# Editing a minibinder against serine O-acetyltransferase

The target is serine O-acetyltransferase from Bifidobacterium, possibly just one domain of it.

Target sequence: MQRKMCSEIGFNVFGKGLIIWHGQRIITNGEARVGDYCSISSGVVIGHGNGGAPHIGNNVEMTINSTIIGDVSIADNVRIGANALVVKDIIEPNTTWGGVPAKKISDHGTVENPVVA

Starting binder: SEPDFVVRSLNDKPLNLDGRIAKVEKLPPPKPGLVRYRVTSGDNVDEFIGRKDKLDTMQRLFPKVNFTPQ

Predicted structure:
């Protein structure tokens, strides 16, 4: 299983301004579409499911070990909590979702901005 | 907190590295401890800025881009 995992990490699906907080164990399906200024940390999976791959909006924060699977749409400015499993649409922008399966936990969305001088 | 690295578009386009990498330029970093690269691929021009000690991670995530040219 030498380097085939590199082919599963497709950054051709991301918009501009991609932020990698921690870059280990990230897997993204090449059919996924992800908007601008999104952030990803270690262990994030964006995967194909029945019906297709996710369509993720702008400024979505995918925190450590979160998973988004299937033909789901995720609104702008959503924060997906650590270890969350998203398998249904998230239509409300500016919200935070967590748990397995993910459910809304607050009406506050993405909060992290990188500091790169 | 500080990310391992960020990728910024210099010509306002979505990230797309499926094409041939035409050019990888190492540029002066914005501060000590960072590395900075400008990568041209097709119509895309992107800037990779990240922690120097995470260069191996950046290389693994973007295997088509040679951040350590001879």
């Amino acid at each position: 299983m030498q380097r085939k995992m590199c082919s599963e990490i497709g950054f051709n699906v991301f918009g501009k301004g991609l932020i990698i907080w921690h870059g280990q164990r990230i897997i993204t399906n090449g059919e996924a579409r992800v908007g601008d200024y999104c952030s990803i940390s270690s262990g994030v999976v964006i995967g194909h499911g029945n019906g297709g791959a996710p369509h993720i909006g702008n400024n979505v924060e995918m925190t450590i070990n979160s998973t988004i699977i299937g033909d789901v749409s995720i609104a702008d400015n959503v924060r997906i909590g650590a270890n969350a499993l998203v398998v249904k649409d998230i239509i409300e922008p500016n919200t935070t979702w967590g748990g397995v399966p993910a459910k809304k936990i607050s009406d506050h969305g993405t909060v992290e901005n990188p500091v790169v001088a | 907190s500080e990310p391992d690295f960020v990728v910024r578009s210099l010509n306002d386009k979505p990230l797309n590295l499926d094409g041939r990498i035409a050019k990888v330029e190492k540029l002066p970093p914005p501060k000590p401890g960072l590395v900075r690269y400008r990568v041209t691929s097709g119509d895309n021009v992107d800037e990779f800025i990240g922690r120097k000690d995470k260069l191996d991670t950046m290389q693994r995530l973007f295997p088509k881009v040679n951040f350590t040219p001879q």

Every structure and binding effect described here is computed, not measured.

## Round 1: L61F and F62D

With L61F and F62D, predicted affinity falls. In the binder's helix, L61 lies against target I9 and G23, and its replacement meets I9, F11 and I20. The neighboring loop residue, F62, rests on target F11, which aspartate only grazes. A charge beside these hydrophobic side chains may be costly, but the two edits cannot be separated. Both are dropped.

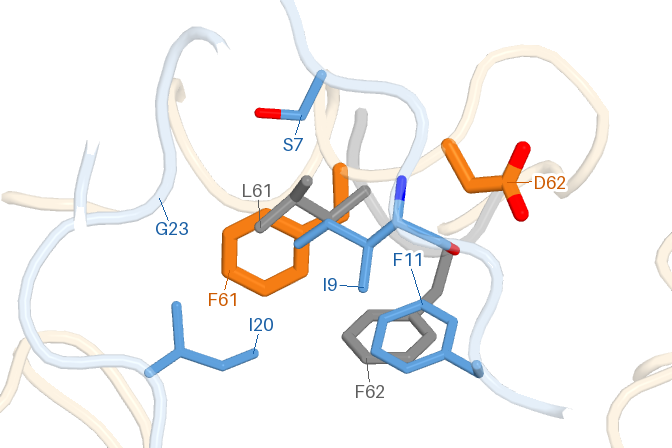
L61F and F62D near target S7, I9, F11, I20 and G23, with old side chains in gray, new ones in orange and target residues in blue. In every panel, a dashed line is a polar contact in that particular model; the text follows the consensus of the predictions, so the two can differ.

## Round 2: L34Y

The modelled interface improves with L34Y, which joins the working design. This leucine in the binder's third strand only brushes target V116, and tyrosine makes no lasting target contact. The benefit may be indirect: binder L61 and F62 both gain packing against target I20, although D4 loses a hydrogen bond to target G23.

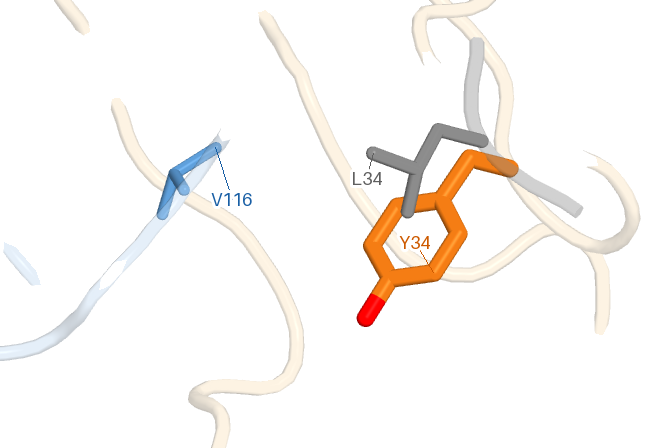
L34Y shown with target V116.

## Round 3: D4I, R8H and D18P

Computed binding goes down sharply with D4I, R8H and D18P, so all are discarded. Before the edits, D4 in the binder's first strand makes backbone hydrogen bonds with target I20 and W21, R8 leans on target V116, and loop residue D18 skims target F11 and N12. Afterward the binder cannot be placed reliably, leaving no contacts to identify a cause.

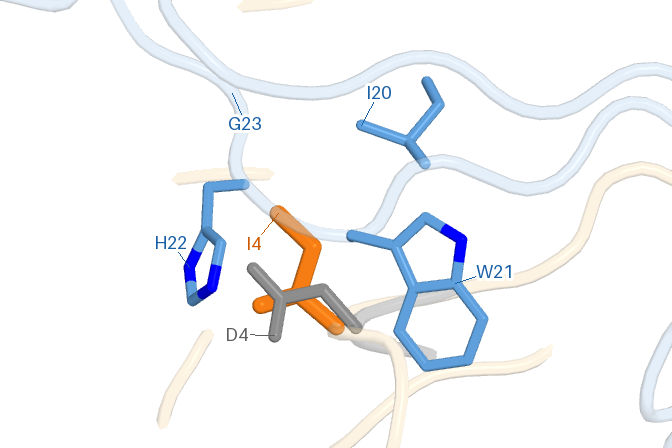
D4I beside target I20, W21, H22 and G23.

## Round 4: P3V and D12E

P3V with D12E is expected to give a much weaker binder. Both sit in binder loops: P3 nestles against target I19, W21 and P114, while D12 forms a salt bridge with target K16. Valine lacks proline's rigid ring, and glutamate holds the same charge farther out. Either might matter, but the model settles on no dependable arrangement. Neither edit stays.

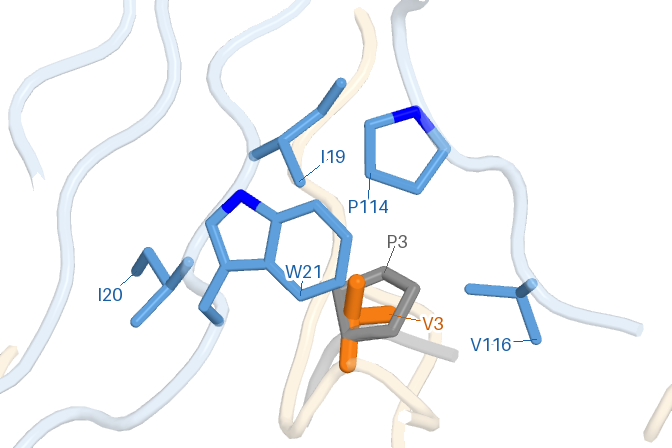
P3V among target I19, I20, W21, P114 and V116.

## Round 5: D12S, P30R and F62H

The modelled interface deteriorates badly with D12S, P30R and F62H, and they are set aside. Serine removes the charge that pairs with target K16, arginine replaces a loop proline touching target A117, and histidine brings a more polar ring to target F11 and I20. These are only possible causes, since the binder's position becomes uncertain.

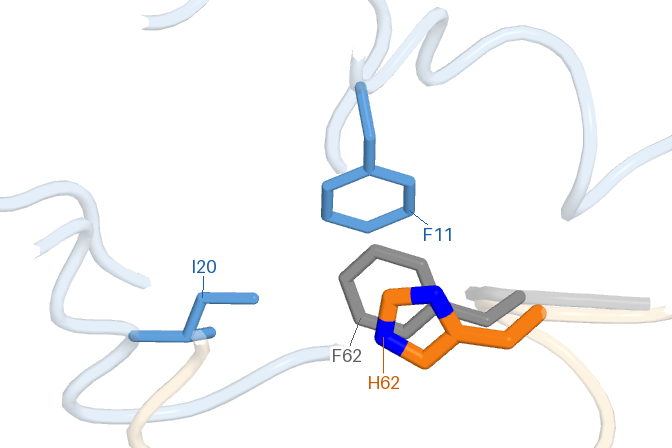
F62H with target F11 and I20.

## Round 6: N66D, T68N and P69V

Predicted affinity rises with N66D, T68N and P69V, and all three are carried forward. They lie in the binder's C-terminal tail, with no persistent target contact before or after. Elsewhere, binder V6 loses its packing on target I19, and F62 on target F11. The contacts do not explain the gain.

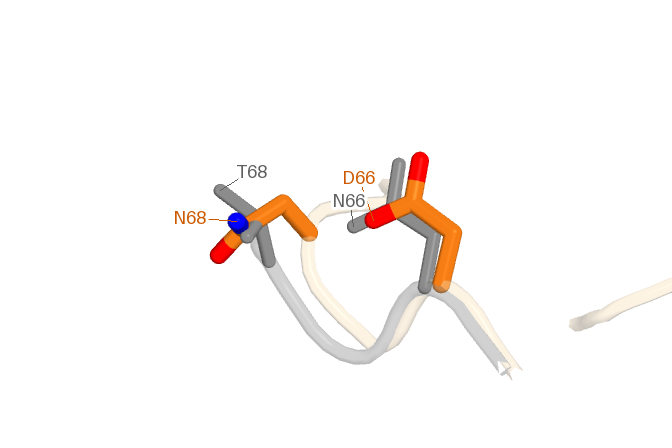
N66D and T68N, with no target residue near enough to draw.

## Round 7: P3L, K13L and L61F

Together, P3L, K13L and L61F are predicted to weaken binding greatly. Binder P3 touches target I19, W21, P114 and V116, but leucine retains only W21. Position 13 grazes target K16 either way. Phenylalanine at 61 keeps target I9 and I20 while losing G23, I26 and a backbone hydrogen bond to I9. The larger side chains may fit less well at 3 and 61, though neither is isolated. The working design is unchanged.

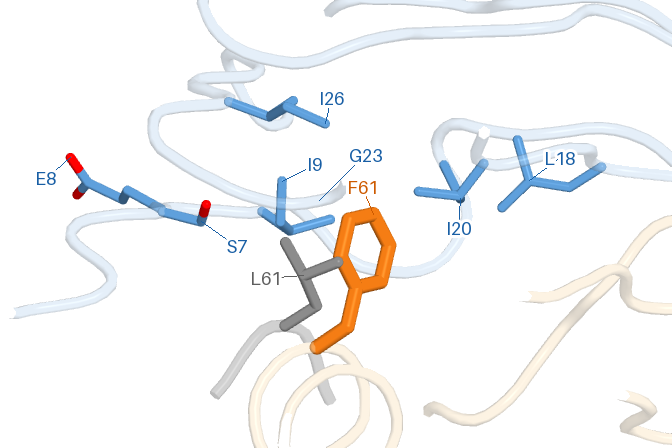
L61F near target I9, I20, G23 and I26.

## Round 8: K13W

K13W alone sends computed binding far down and is rejected. Both side chains make only glancing contact with target K16, and binder S1 even gains a hydrogen bond to target E112, so the contacts offer no explanation. Perhaps a bulky aromatic disturbs the loop next to the D12 salt bridge.

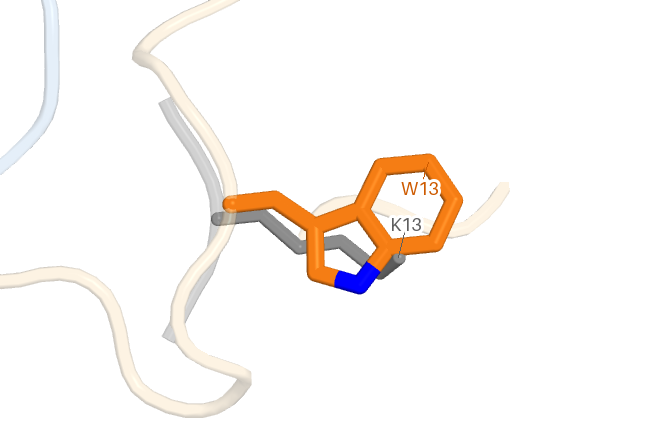
K13W, with no target residue close enough to appear.

## Round 9: R20K

Predicted affinity is essentially unchanged by R20K. The swap preserves positive charge at a binder loop position where neither residue steadily touches the target. The working design keeps arginine.

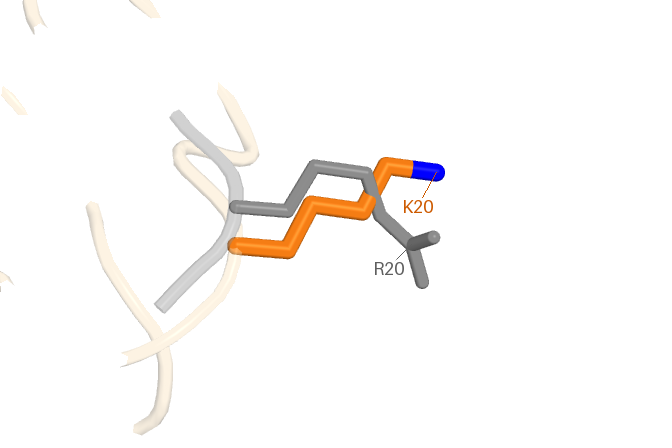
R20K, with no target residue within drawing range.

## Round 10: L15F and R60M

With L15F and R60M, the design is expected to be a far weaker binder. Loop position 15 keeps its backbone hydrogen bond to target F14 and adds packing on F11, F14 and L18. Helix position 60 trades a faint contact with target E8 for packing on M5. However, binder P14, L61 and K64 lose contact with target G15, I26 and F11, respectively. The new packing may come at their expense, and the pair is dropped.

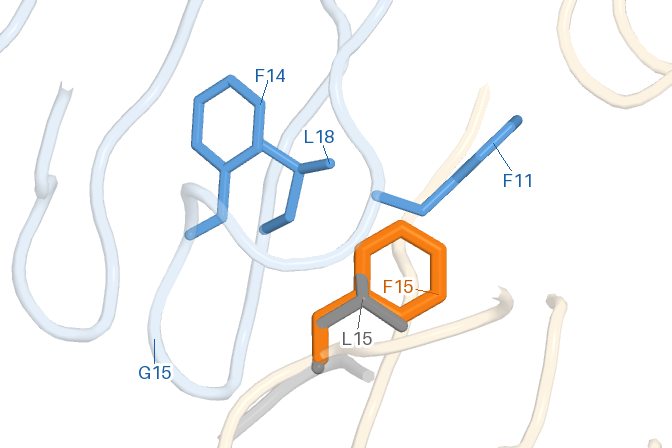
L15F with target F11, F14, G15 and L18.

## Round 11: V7S

V7S is predicted to weaken binding and is not kept. In the binder's first strand, valine makes backbone hydrogen bonds with target G17 and L18, whereas serine bonds only with L18. Binder L17 and L61 also lose packing on target F11 and I26. Valine favors an extended backbone more than serine does, so it may hold this strand in better shape for pairing.

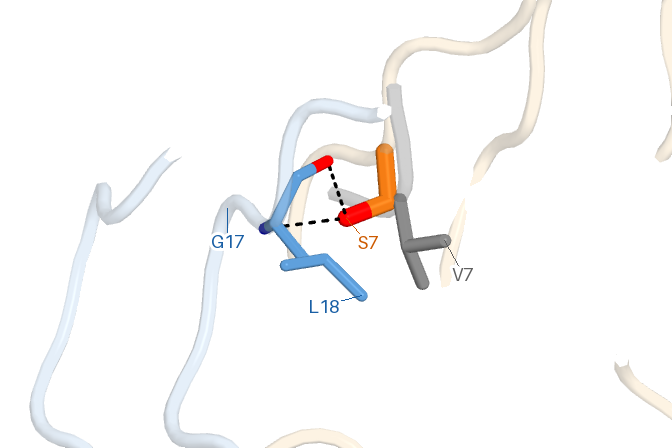
V7S alongside target G17 and L18.

## Round 12: F62Y

The modelled interface deteriorates markedly with F62Y, so phenylalanine stays. F62 packs against target I9 and I20, while tyrosine merely brushes L18. Its binder neighbor L61 also loses target I20 and I26. The added hydroxyl probably suits this hydrophobic patch poorly, in size or polarity.

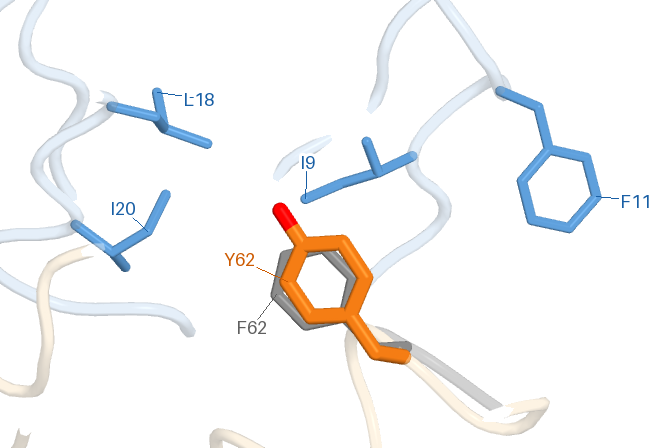
F62Y amid target I9, F11, L18 and I20.

## Round 13: D12L, L17D and P63V

Predicted affinity falls steeply with D12L, L17D and P63V, all in binder loops. The binder shifts on the target. Position 12 gives up its salt bridge with target K16, instead touching F11 and bonding to the backbone of N12. Position 17 loses target F11, and position 63 loosens from target E8. Exchanging charged and hydrophobic side chains plausibly mismatches both 12 and 17 with their original partners. All three edits are discarded.

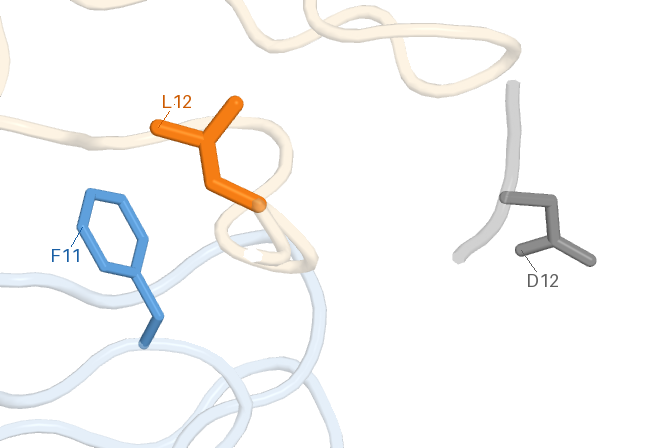
D12L near target F11, with the old binder overlaid on the new pose.

## Round 14: K13L and D53E

Computed binding goes down with K13L and D53E, and neither is retained. Position 13 still skims target K16, and loop position 53 stays clear of the target. Binder F5 loses packing on target I20 while D4 gains a hydrogen bond to target G23, which gives no clear explanation.

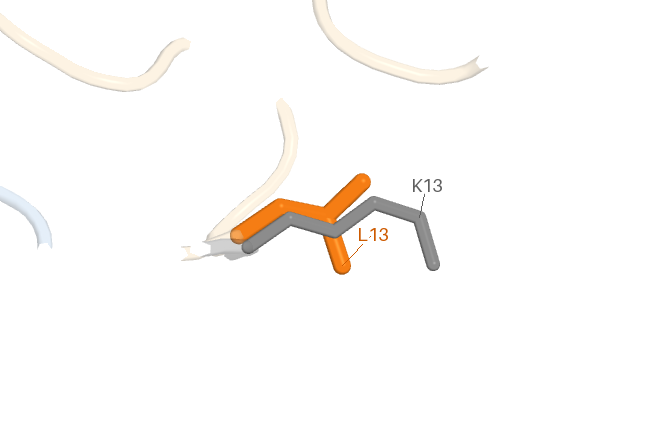
K13L, with no target residue near enough to show.

## Round 15: K13R and F62W

The combination of K13R and F62W is predicted to weaken binding substantially. Arginine preserves the charge and the light touch on target K16. Tryptophan keeps target I9 and I20 and adds F11, but binder L61 loses target G23, suggesting that the larger ring may crowd its neighbor. The working design stays as it is.

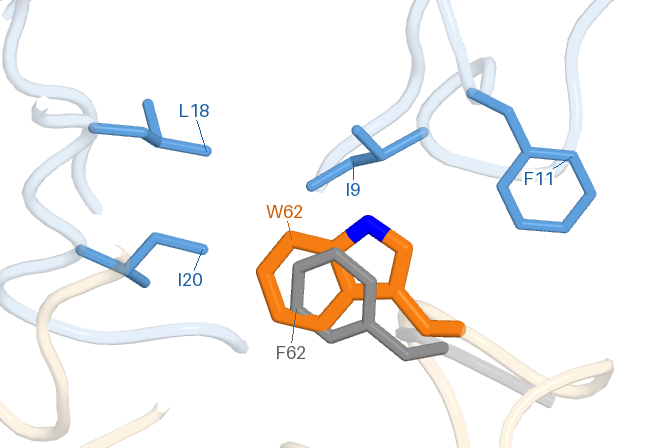
F62W with target I9, F11, L18 and I20.

## Round 16: D18H

D18H is expected to make a much weaker binder and is dropped. In this working design, binder D18 rests on target F11 and hydrogen-bonds to N12. Histidine packs against both but loses the hydrogen bond, suggesting that aspartate's short, charged side chain serves better here than extra surface.

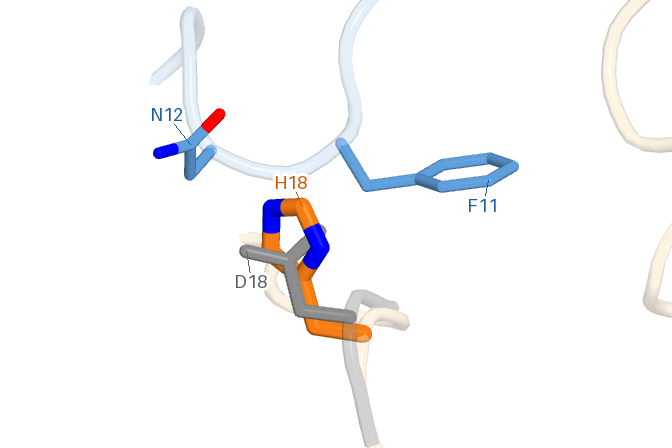
D18H beside target F11 and N12.

## Round 17: L17F, I49L and L61S

Computed binding holds roughly steady with L17F, I49L and L61S. Binder position 17 still meets target F11, and position 49, in the fourth strand, still meets V116. Serine at 61 gives up leucine's broad packing on target I9, I20, G23 and I26. Either that packing is dispensable or other changes compensate, such as a new backbone hydrogen bond from binder S9 to target K16. The edits are not adopted.

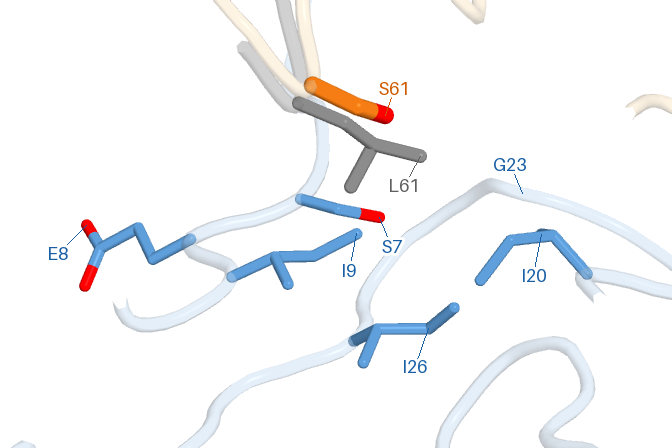
L61S near target S7, I9, I20, G23 and I26.

## Round 18: K13R

On its own, K13R leaves predicted affinity about level, and lysine remains. Both positively charged residues only graze target K16. This points to F62W as the likely source of the large drop in round 15.

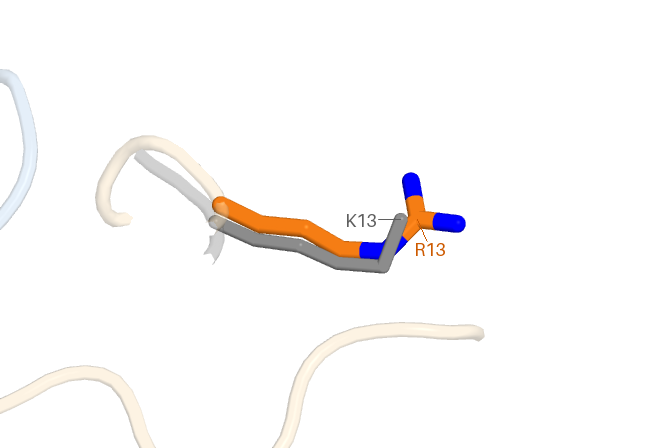
K13R, with no target residue close enough to draw.

## Round 19: D46V and V65I

The modelled interface improves with D46V and V65I, and both enter the working design. Position 46, in the binder's fourth strand, stays off the target, though valine may suit a strand better. At loop position 65, the larger isoleucine reaches target F11, which valine did not steadily touch. Binder S9 gains a backbone hydrogen bond with target K16, while V7 loses one with G17. The new F11 contact is a plausible contributor, but neither edit is tested alone.

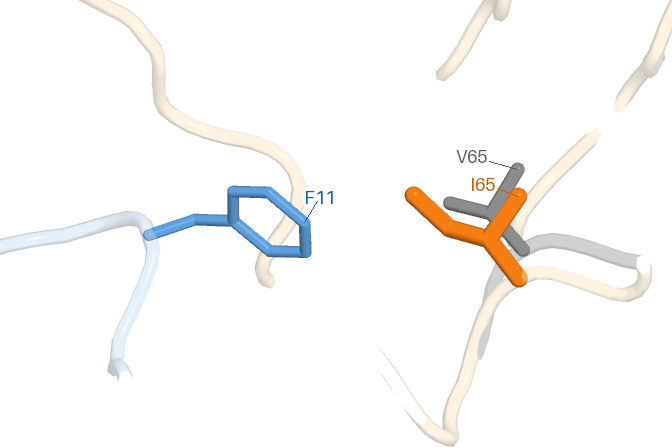
V65I with target F11.

## What this target wants from a binder

The best design carries L34Y, D46V, V65I, N66D, T68N and P69V. It is expected to be a far stronger binder than the start, and its interface is modelled with confidence.

Final binder: SEPDFVVRSLNDKPLNLDGRIAKVEKLPPPKPGYVRYRVTSGDNVVEFIGRKDKLDTMQRLFPKIDFNVQ

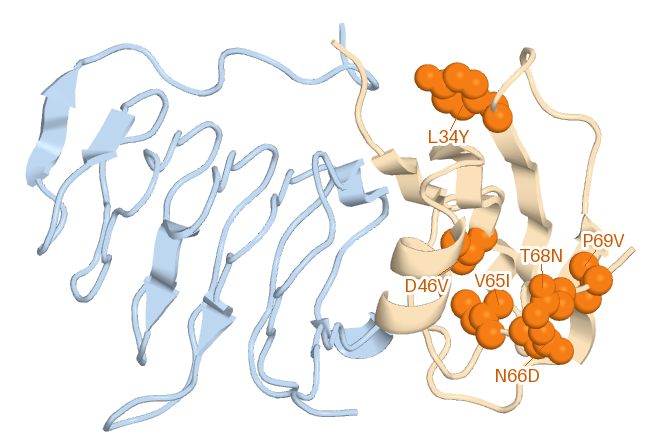
The final complex, with the target in pale blue, the binder in pale orange and side chains that differ from the start as orange spheres.

The predictions favor a binder strand paired along target K16 to W21, with backbone hydrogen bonds from binder D4, F5, V7 and S9. Strand-friendly valine is preferred over serine at 7. Just before the strand, P3 fits against target I19, W21 and P114, although its replacements are tested only in combination.

They also favor hydrophobic cover for target I9, F11 and I20, supplied by binder L17, L61, F62 and I65. Position 62 appears to need phenylalanine, as every design with a larger or more polar residue there fares worse. Position 61 is less clear-cut: serine is tolerated in one combination, while both combinations containing phenylalanine lower predicted affinity.

In the loop after the strand, the predictions favor aspartate at 12, opposite target K16, and at 18, beside target N12, though only 18 is tested alone. Position 13 accepts lysine or arginine, but tryptophan is best avoided. Added bulk deserves caution in general, since several larger side chains gain contacts while computed binding goes down. Positions without direct contact are still worth exploring, as the predicted gains from L34Y and the tail edits show.